# Minibinder variants against a bacterial SRPBCC family protein

A phenylalanine on a helix, with loop prolines nearby, is the landmark of this site on the target, a bacterial SRPBCC family protein. The binder, an 85-residue minibinder, faces the site mainly with its strands. All structures here are modelled, so every effect on binding is a prediction, not a measurement.

Target sequence: MGCYNSIVIEAPAEKVWDVLRNFHDLSWARNVVTKVEIVGDKPFFEVGAKRIVNGTFYETLLSFDNHAKKFSYSIDDGPGPASKDNLFGYVGELTVFSVTDNNSSFVLWKTTWELEKNEGVAQFLNPLYKALLQDLKTYII

Starting binder: MKRLDASRFSPSVNEEISVDLLLEGDNYSGVFILVDDDDPDDSHLGGVTFDSNGNLVDMFPSEPLTPEELEELEKLAKEVIAAAQ

This is the structural model for those sequences.
């Protein structure tokens, strides 16, 4: 089960990654993210770093690969369909690929989960991913 | 792709109400966010679809909206969609 969302951004992959890589800084997400709270003492690049997005999504960094321009994270708890009582085994993965033909970027946001007790998780999450990727593009261009 | 976004404070529900919509076919689909002015950490959000007249077609919220919240959300959507046409 999961979502697959992507966007092309007409900017070098290094520039896009420099914006996206900070797990604790979602200031680029102007229309969707109202706040980010840092939880614990781990820096943004260290596995186990935690954030609370919009006061309601509790997330933990699962992997960080600066060379591959990739990170993954879990939703530990969230609102409604994303609650810890409904959504199990969530992994979100963001990757920035270089499109060498014109020095642009392909950003892939792939999310998966093992179980949902009540249907509708993808319908709830997918609009959020689409809006976040549009915010990223607008911020960079 | 046509993107519409707007937000405003609604005194009747004491919330900042926001929409961020993409035109897909004849409908506007995207996200809504409601943020309680007295508790900024308590927000409601979800997916939403409006038709070209700003009438609600479908909604996938984090929790049910009150009738008053839904009314304010629809009013904002109608205004932003009408302004774009």
């Amino acid at each position: 089960m999961g979502c697959y969302n992507s966007i092309v951004i007409e900017a070098p992959a290094e520039k896009v990654w420099d914006v996206l890589r900070n797990f604790h800084d979602l200031s680029w997400a102007r229309n969707v993210v109202t706040k980010v709270e840092i939880v614990g003492d781990k820096p943004f690049f260290e596995v186990g770093a935690k954030r609370i997005v919009n006061g309601t999504f509790y997330e933990t960094l699962l992997s960080f690969d600066n060379h591959a321009k990739k990170f993954s994270y879990s939703i530990d708890d969230g609102p409604g369909p994303a609650s810890k009582d409904n959504l199990f085994g969530y992994v979100g993965e963001l990757t920035v690929f270089s499109v060498t033909d014109n020095n642009s970027s392909f950003v892939l946001w792939k999310t998966t989960w093992e179980l949902e007790k009540n249907e509708g998780v993808a319908q709830f999450l997918n609009p959020l991913y689409k809006a976040l990727l549009q915010d990223l593009k607008t911020y960079i261009i | 792709m046509k993107r519409l976004d707007a937000s405003r404070f609604s005194p009747s529900v004491n919330e900042e109400i926001s929409v961020d919509l993409l035109l897909e076919g004849d409908n506007y689909s995207g996200v809504f966010i409601l943020v309680d002015d007295d508790d900024p950490d308590d927000s409601h959000l979800g997916g939403v679809t409006f038709d070209s007249n700003g009438n609600l077609v479908d909604m996938f919220p984090s929790e049910p909206l009150t009738p008053e919240e839904l009314e304010e959300l629809e009013k904002l959507a109608k205004e932003v969609i009408a302004a774009a046409q």

Each variant makes one mutation in the current lead, the best design so far, and is compared with it.

## 1. I33R

Once I33R is made, the binder is predicted to grip far more loosely than the starting design. Ile33, on binder strand 4, rests against target Val32, whereas the arginine variant has no reliable docked position. A long, charged side chain probably suits this nonpolar contact poorly. Ile33 stays.

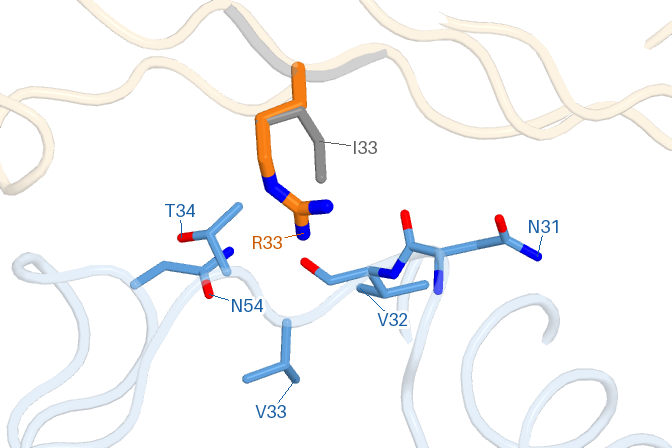
I33R laid onto the earlier design's pose near target Val32 and Asn54, with the old side chain gray, the new one orange and target residues blue. Only one of the repeated predictions is pictured each time, with dashes for its possible hydrogen bonds; the description keeps to bonds found in a majority of the models.

## 2. V31F

The binder with V31F is a much weaker predicted hit than the current lead. Val31, also on strand 4, nestles against Pro127, Leu128 and Ala131 of a target helix. With phenylalanine, the complex becomes uncertain, suggesting that the ring is too large for this spot. The mutation is dropped.

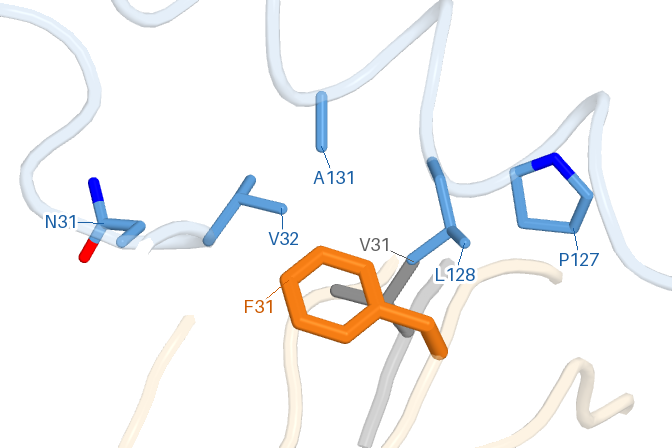
V31F beside target Pro127, Leu128 and Ala131.

## 3. P61Y

Carrying P61Y, the binder is expected to attach less firmly. Pro61, on strand 6, only grazes target Pro81 and Phe124, and the tyrosine variant cannot be placed with confidence. Such faint contacts do not explain the loss, though proline may help shape the binder's backbone. Pro61 is retained.

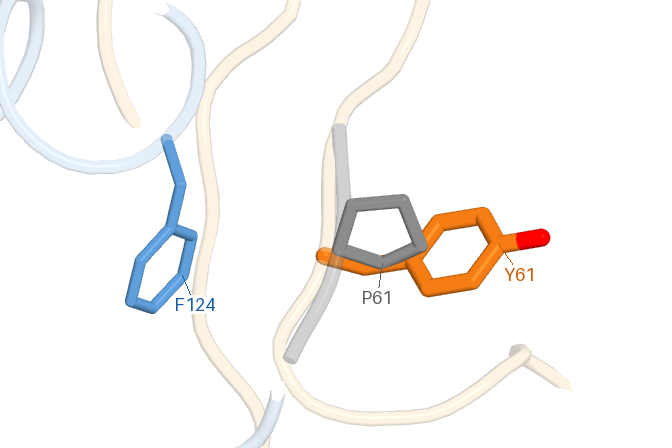
P61Y with target Phe124.

## 4. D41G

D41G is expected to leave binding about as it is. Asp41, in a binder loop, forms a salt bridge with target Lys35 but also lies near the negative target Glu37. Glycine merely brushes target Lys35, Asn54 and Gly55. Losing an attraction and a repulsion together may even out, and the current lead is unchanged.

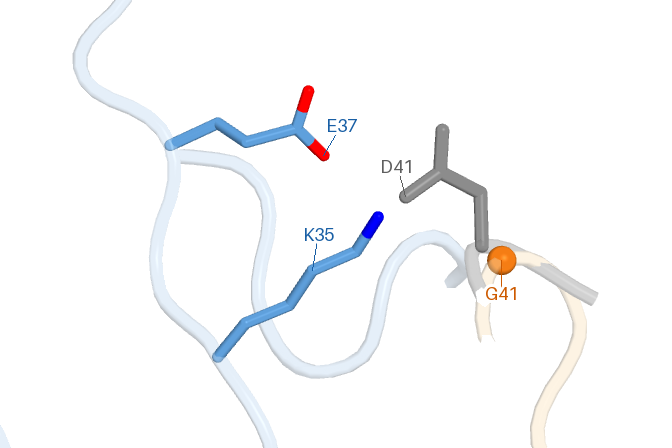
D41G near target Lys35 and Glu37.

## 5. V31M

Once V31M is made, the modelled grip is far looser than the current lead's. Valine's fit against target Pro127, Leu128 and Ala131 gives way to an unresolved binding mode. Methionine is nonpolar and flexible yet fares like phenylalanine, so the position probably needs a compact side chain. The binder keeps Val31.

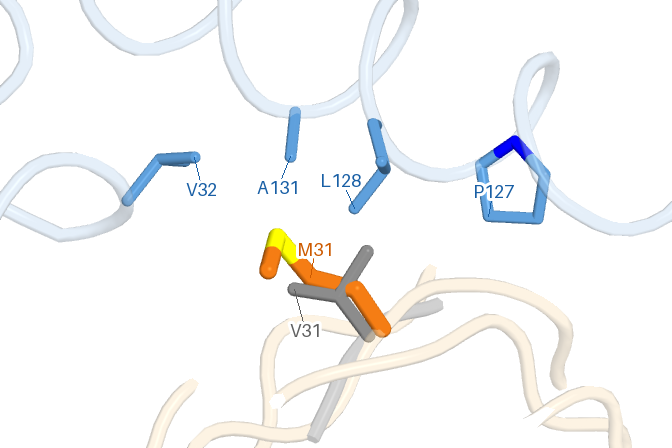
V31M among target Val32, Pro127, Leu128 and Ala131.

## 6. I33T

The binder with I33T is a weaker predicted hit and is set aside. Threonine holds no lasting contact with target Val32 or its neighbors. Elsewhere, binder Asp5 loses its hold on target Asn31, binder Asp41 is no longer near target Glu37, and binder Phe60 picks up target Phe124. Threonine branches like isoleucine but is probably too short and polar to replace it.

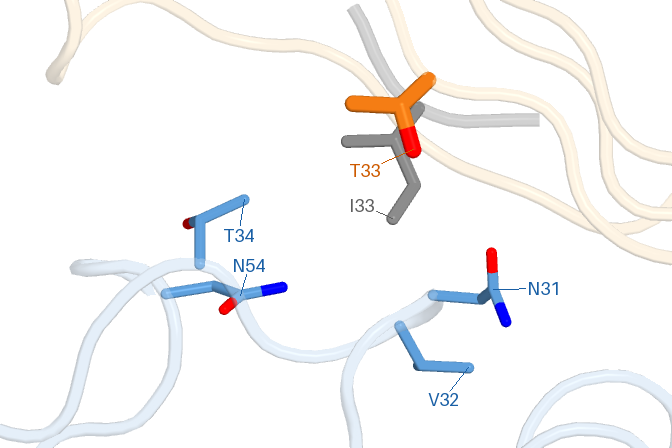
I33T near target Asn31, Val32, Thr34 and Asn54.

## 7. D5I

Carrying D5I, the binder is predicted to attach more firmly. Asp5, on strand 1, touches target Asn31 and hydrogen-bonds to it; isoleucine keeps the contact without the bond. Binder Leu45 also gains target Phe124, while binder Asp20 parts from target Asn31. An exposed hydrogen bond competes with water, so nonpolar packing may be worth more here. This variant becomes the current lead.

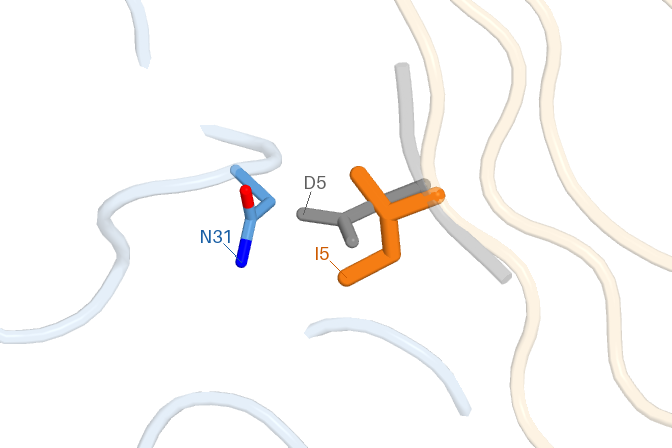
D5I next to target Asn31.

## 8. S62T

S62T is expected to weaken binding sharply. Ser62, in a binder loop, sits against target Pro79 and Phe124, and threonine meets the same partners, so the contacts alone leave the drop unexplained. The added methyl group may crowd a tight spot or strain the loop. Ser62 stays.

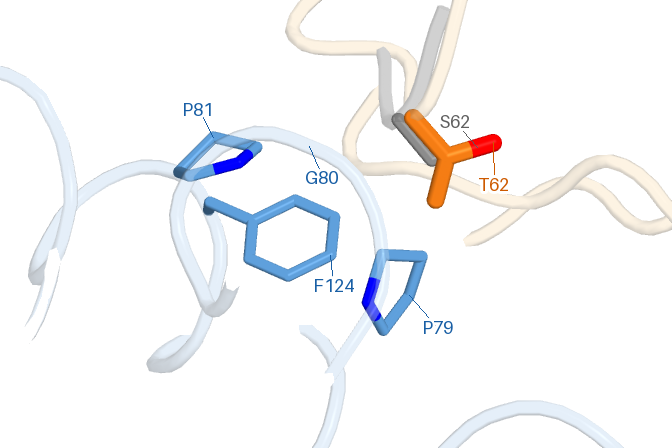
S62T beside target Pro79, Gly80, Pro81 and Phe124.

## 9. E24D

Once E24D is made, the computed grip is about as tight as the current lead's. Glu24, on strand 2, makes a salt bridge with target Lys130, while the shorter aspartate finds no consistent partner. The bridge apparently contributes little, as is common for ion pairs open to water. The mutation is not carried forward.

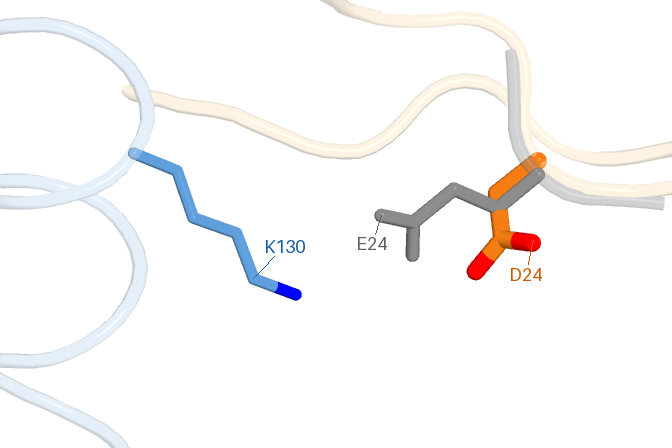
E24D with target Lys130.

## 10. L45Y

The binder with L45Y is a far weaker predicted hit. Leu45, on strand 5, lies against target Phe57, Phe124 and Leu128. Tyrosine adds a hydrogen bond to target Thr56 but loses the Phe124 contact. The bond seemingly cannot pay for fitting a larger, polar-tipped ring into this hydrophobic patch, and Leu45 remains.

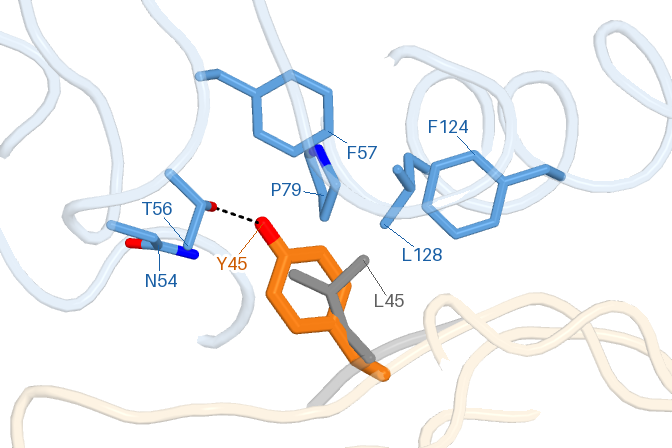
L45Y among target Thr56, Phe57, Phe124 and Leu128.

## 11. R3H

Carrying R3H, the binder is modelled as attaching less firmly. Arg3, on strand 1, hydrogen-bonds to the backbone of target Ala131, lies along target Gln134 and pairs with the charge of target Asp135. Histidine keeps only the Gln134 contact, while binder Asp20 again meets target Asn31. Arginine's reach and charge probably both matter, and it is kept.

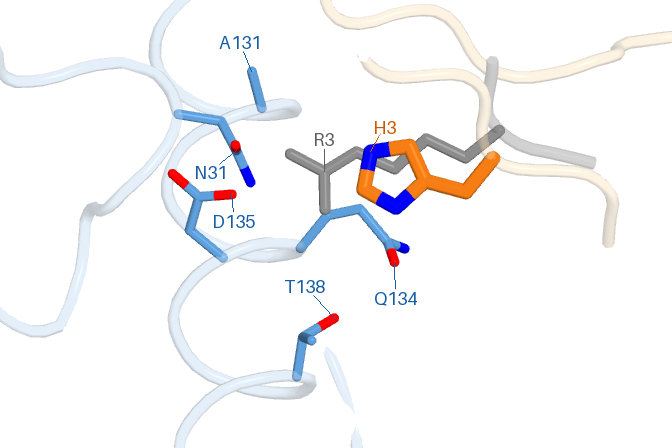
R3H near target Ala131, Gln134 and Asp135.

## 12. I33S

I33S is expected to weaken binding greatly. Isoleucine covers target Val32, but with serine no convincing complex emerges. Arginine, threonine and serine all fall short, and threonine, the closest to isoleucine in shape, loses least. This points to a need for branched, nonpolar bulk, and Ile33 stays.

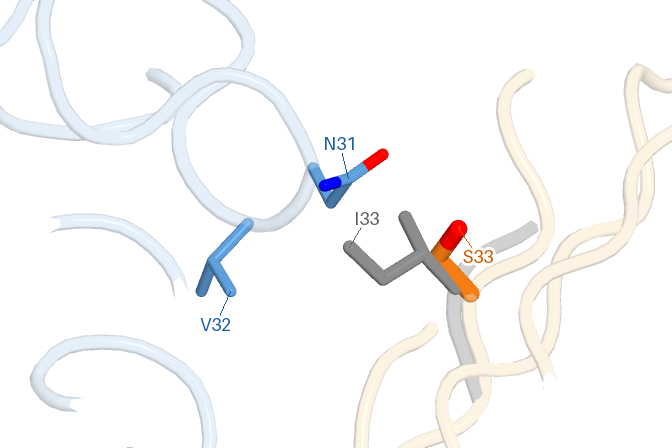
I33S laid onto the earlier design's pose, with target Asn31 and Val32.

## 13. S62Y

Once S62Y is made, the binder is predicted to hold on far more loosely. Serine tucks against target Pro79 and Phe124, whereas the tyrosine variant has no dependable placement. Together with the threonine result, this suggests very little spare room. The variant is discarded.

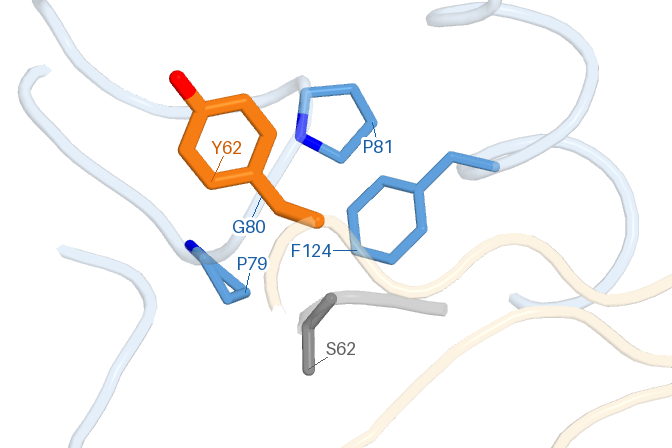
S62Y beside target Pro79, Gly80, Pro81 and Phe124.

## 14. P61I

The binder with P61I is a much weaker computed hit. Proline's glancing contacts with target Pro81 and Phe124 again explain little, and the variant's position on the target is uncertain. Since aromatic and aliphatic replacements both lose ground, proline's restraint on the backbone may be what counts. Pro61 remains.

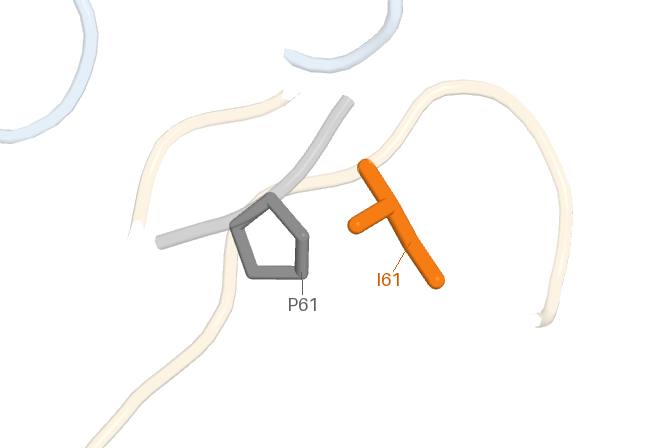
P61I, with no target residue close enough to be drawn.

## 15. D20S

Carrying D20S, the binder is expected to attach more firmly. Asp20, on strand 2, places a negative charge near target Asp135; serine is neutral and only skims target Asn31. Relief of that repulsion is the likely benefit, even though binder Leu45 loses touch with target Phe124. The current lead now carries D5I and D20S.

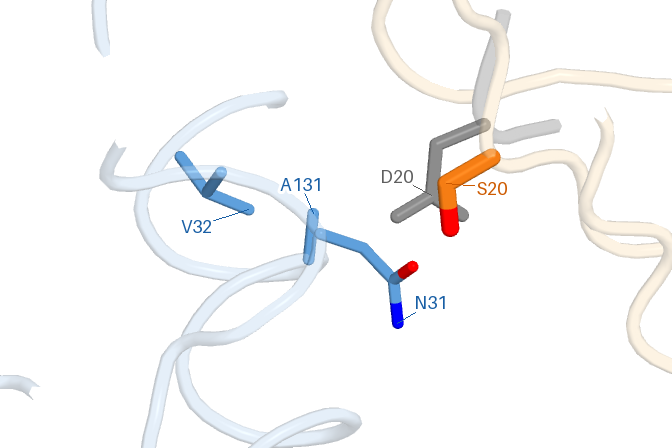
D20S near target Asn31, Val32 and Ala131.

## 16. S62N

S62N is expected to weaken binding severely. Asparagine keeps serine's contacts with target Pro79 and Phe124, and binder Leu45 regains target Phe124, so the contacts do not account for the result. Threonine, tyrosine and asparagine are all larger than serine, making size a plausible common cause. Ser62 is retained.

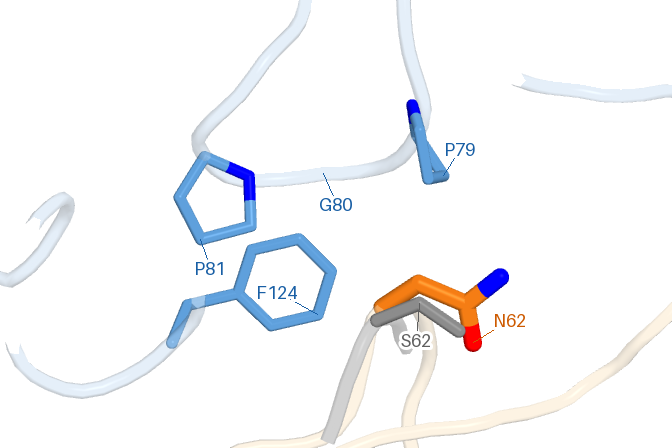
S62N beside target Pro79, Gly80, Pro81 and Phe124.

## 17. D41W

Once D41W is made, the predicted grip is far looser than the current lead's. Tryptophan gives up the salt bridge and leans on target Lys35 and Glu37. Glycine loses the same bridge without evident cost, so the likelier problem is a bulky hydrophobic ring against a charged surface. Asp41 stays.

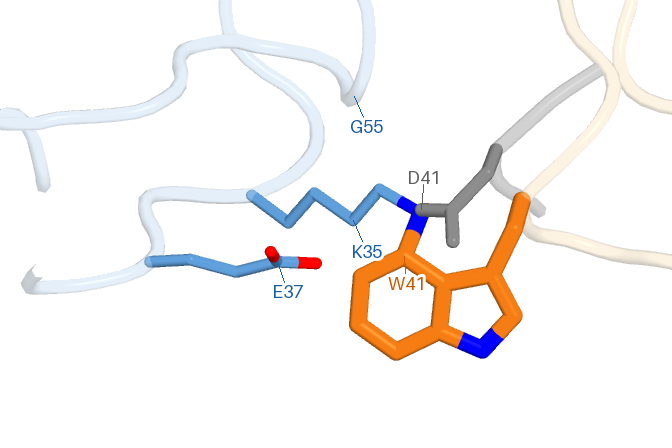
D41W near target Lys35, Glu37 and Gly55.

## 18. S43V

The binder with S43V is a stronger predicted hit than the current lead. Ser43, on strand 5, hydrogen-bonds to the backbone of target Asn54, while valine presses against that residue instead. The gain may reflect added nonpolar contact, valine's preference for strands, or both. The mutation is kept.

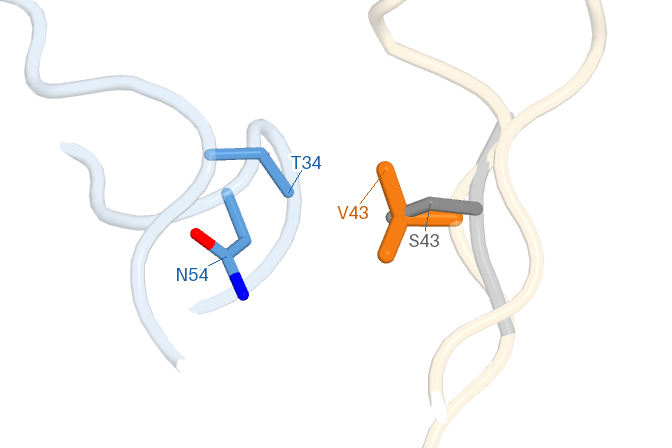
S43V with target Thr34 and Asn54.

## The final design

The best design overall combines D5I, D20S and S43V. It is predicted to bind far better than the start, with a confidently modelled interface.

Final binder: MKRLIASRFSPSVNEEISVSLLLEGDNYSGVFILVDDDDPDDVHLGGVTFDSNGNLVDMFPSEPLTPEELEELEKLAKEVIAAAQ

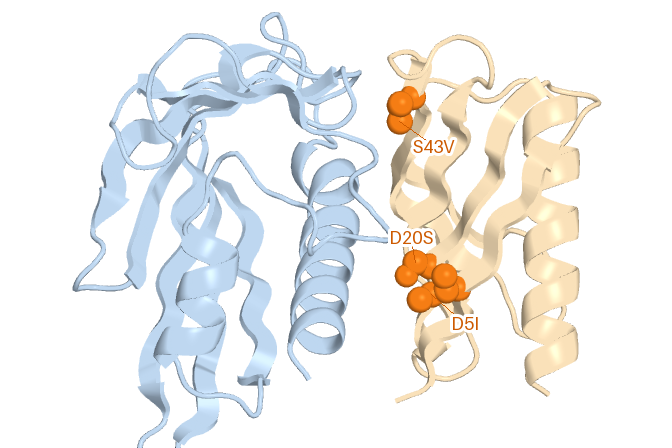
The whole final complex, with the target pale blue, the binder pale orange and side chains that differ from the start as orange spheres.

## What this target wants

The predictions favor a closely fitted aliphatic center: binder Val31 against target Pro127, Leu128 and Ala131, binder Ile33 against target Val32, and binder Leu45 against target Phe57 and Leu128. Around it, they prefer branched nonpolar residues at binder positions 5 and 43, facing target Asn31 and Asn54. Near target Asp135, they favor arginine at binder position 3 and neutral serine over aspartate at 20. Beside target Phe124, the binder's Pro61 and small Ser62 outperform every replacement tried.

The salt bridges from binder Glu24 and Asp41 appear dispensable, while binder Leu22 and Phe60 touch the target but remain untested. The predictions argue against extra bulk at binder positions 31, 45 and 62, polar side chains at 33, and a large aromatic ring at 41.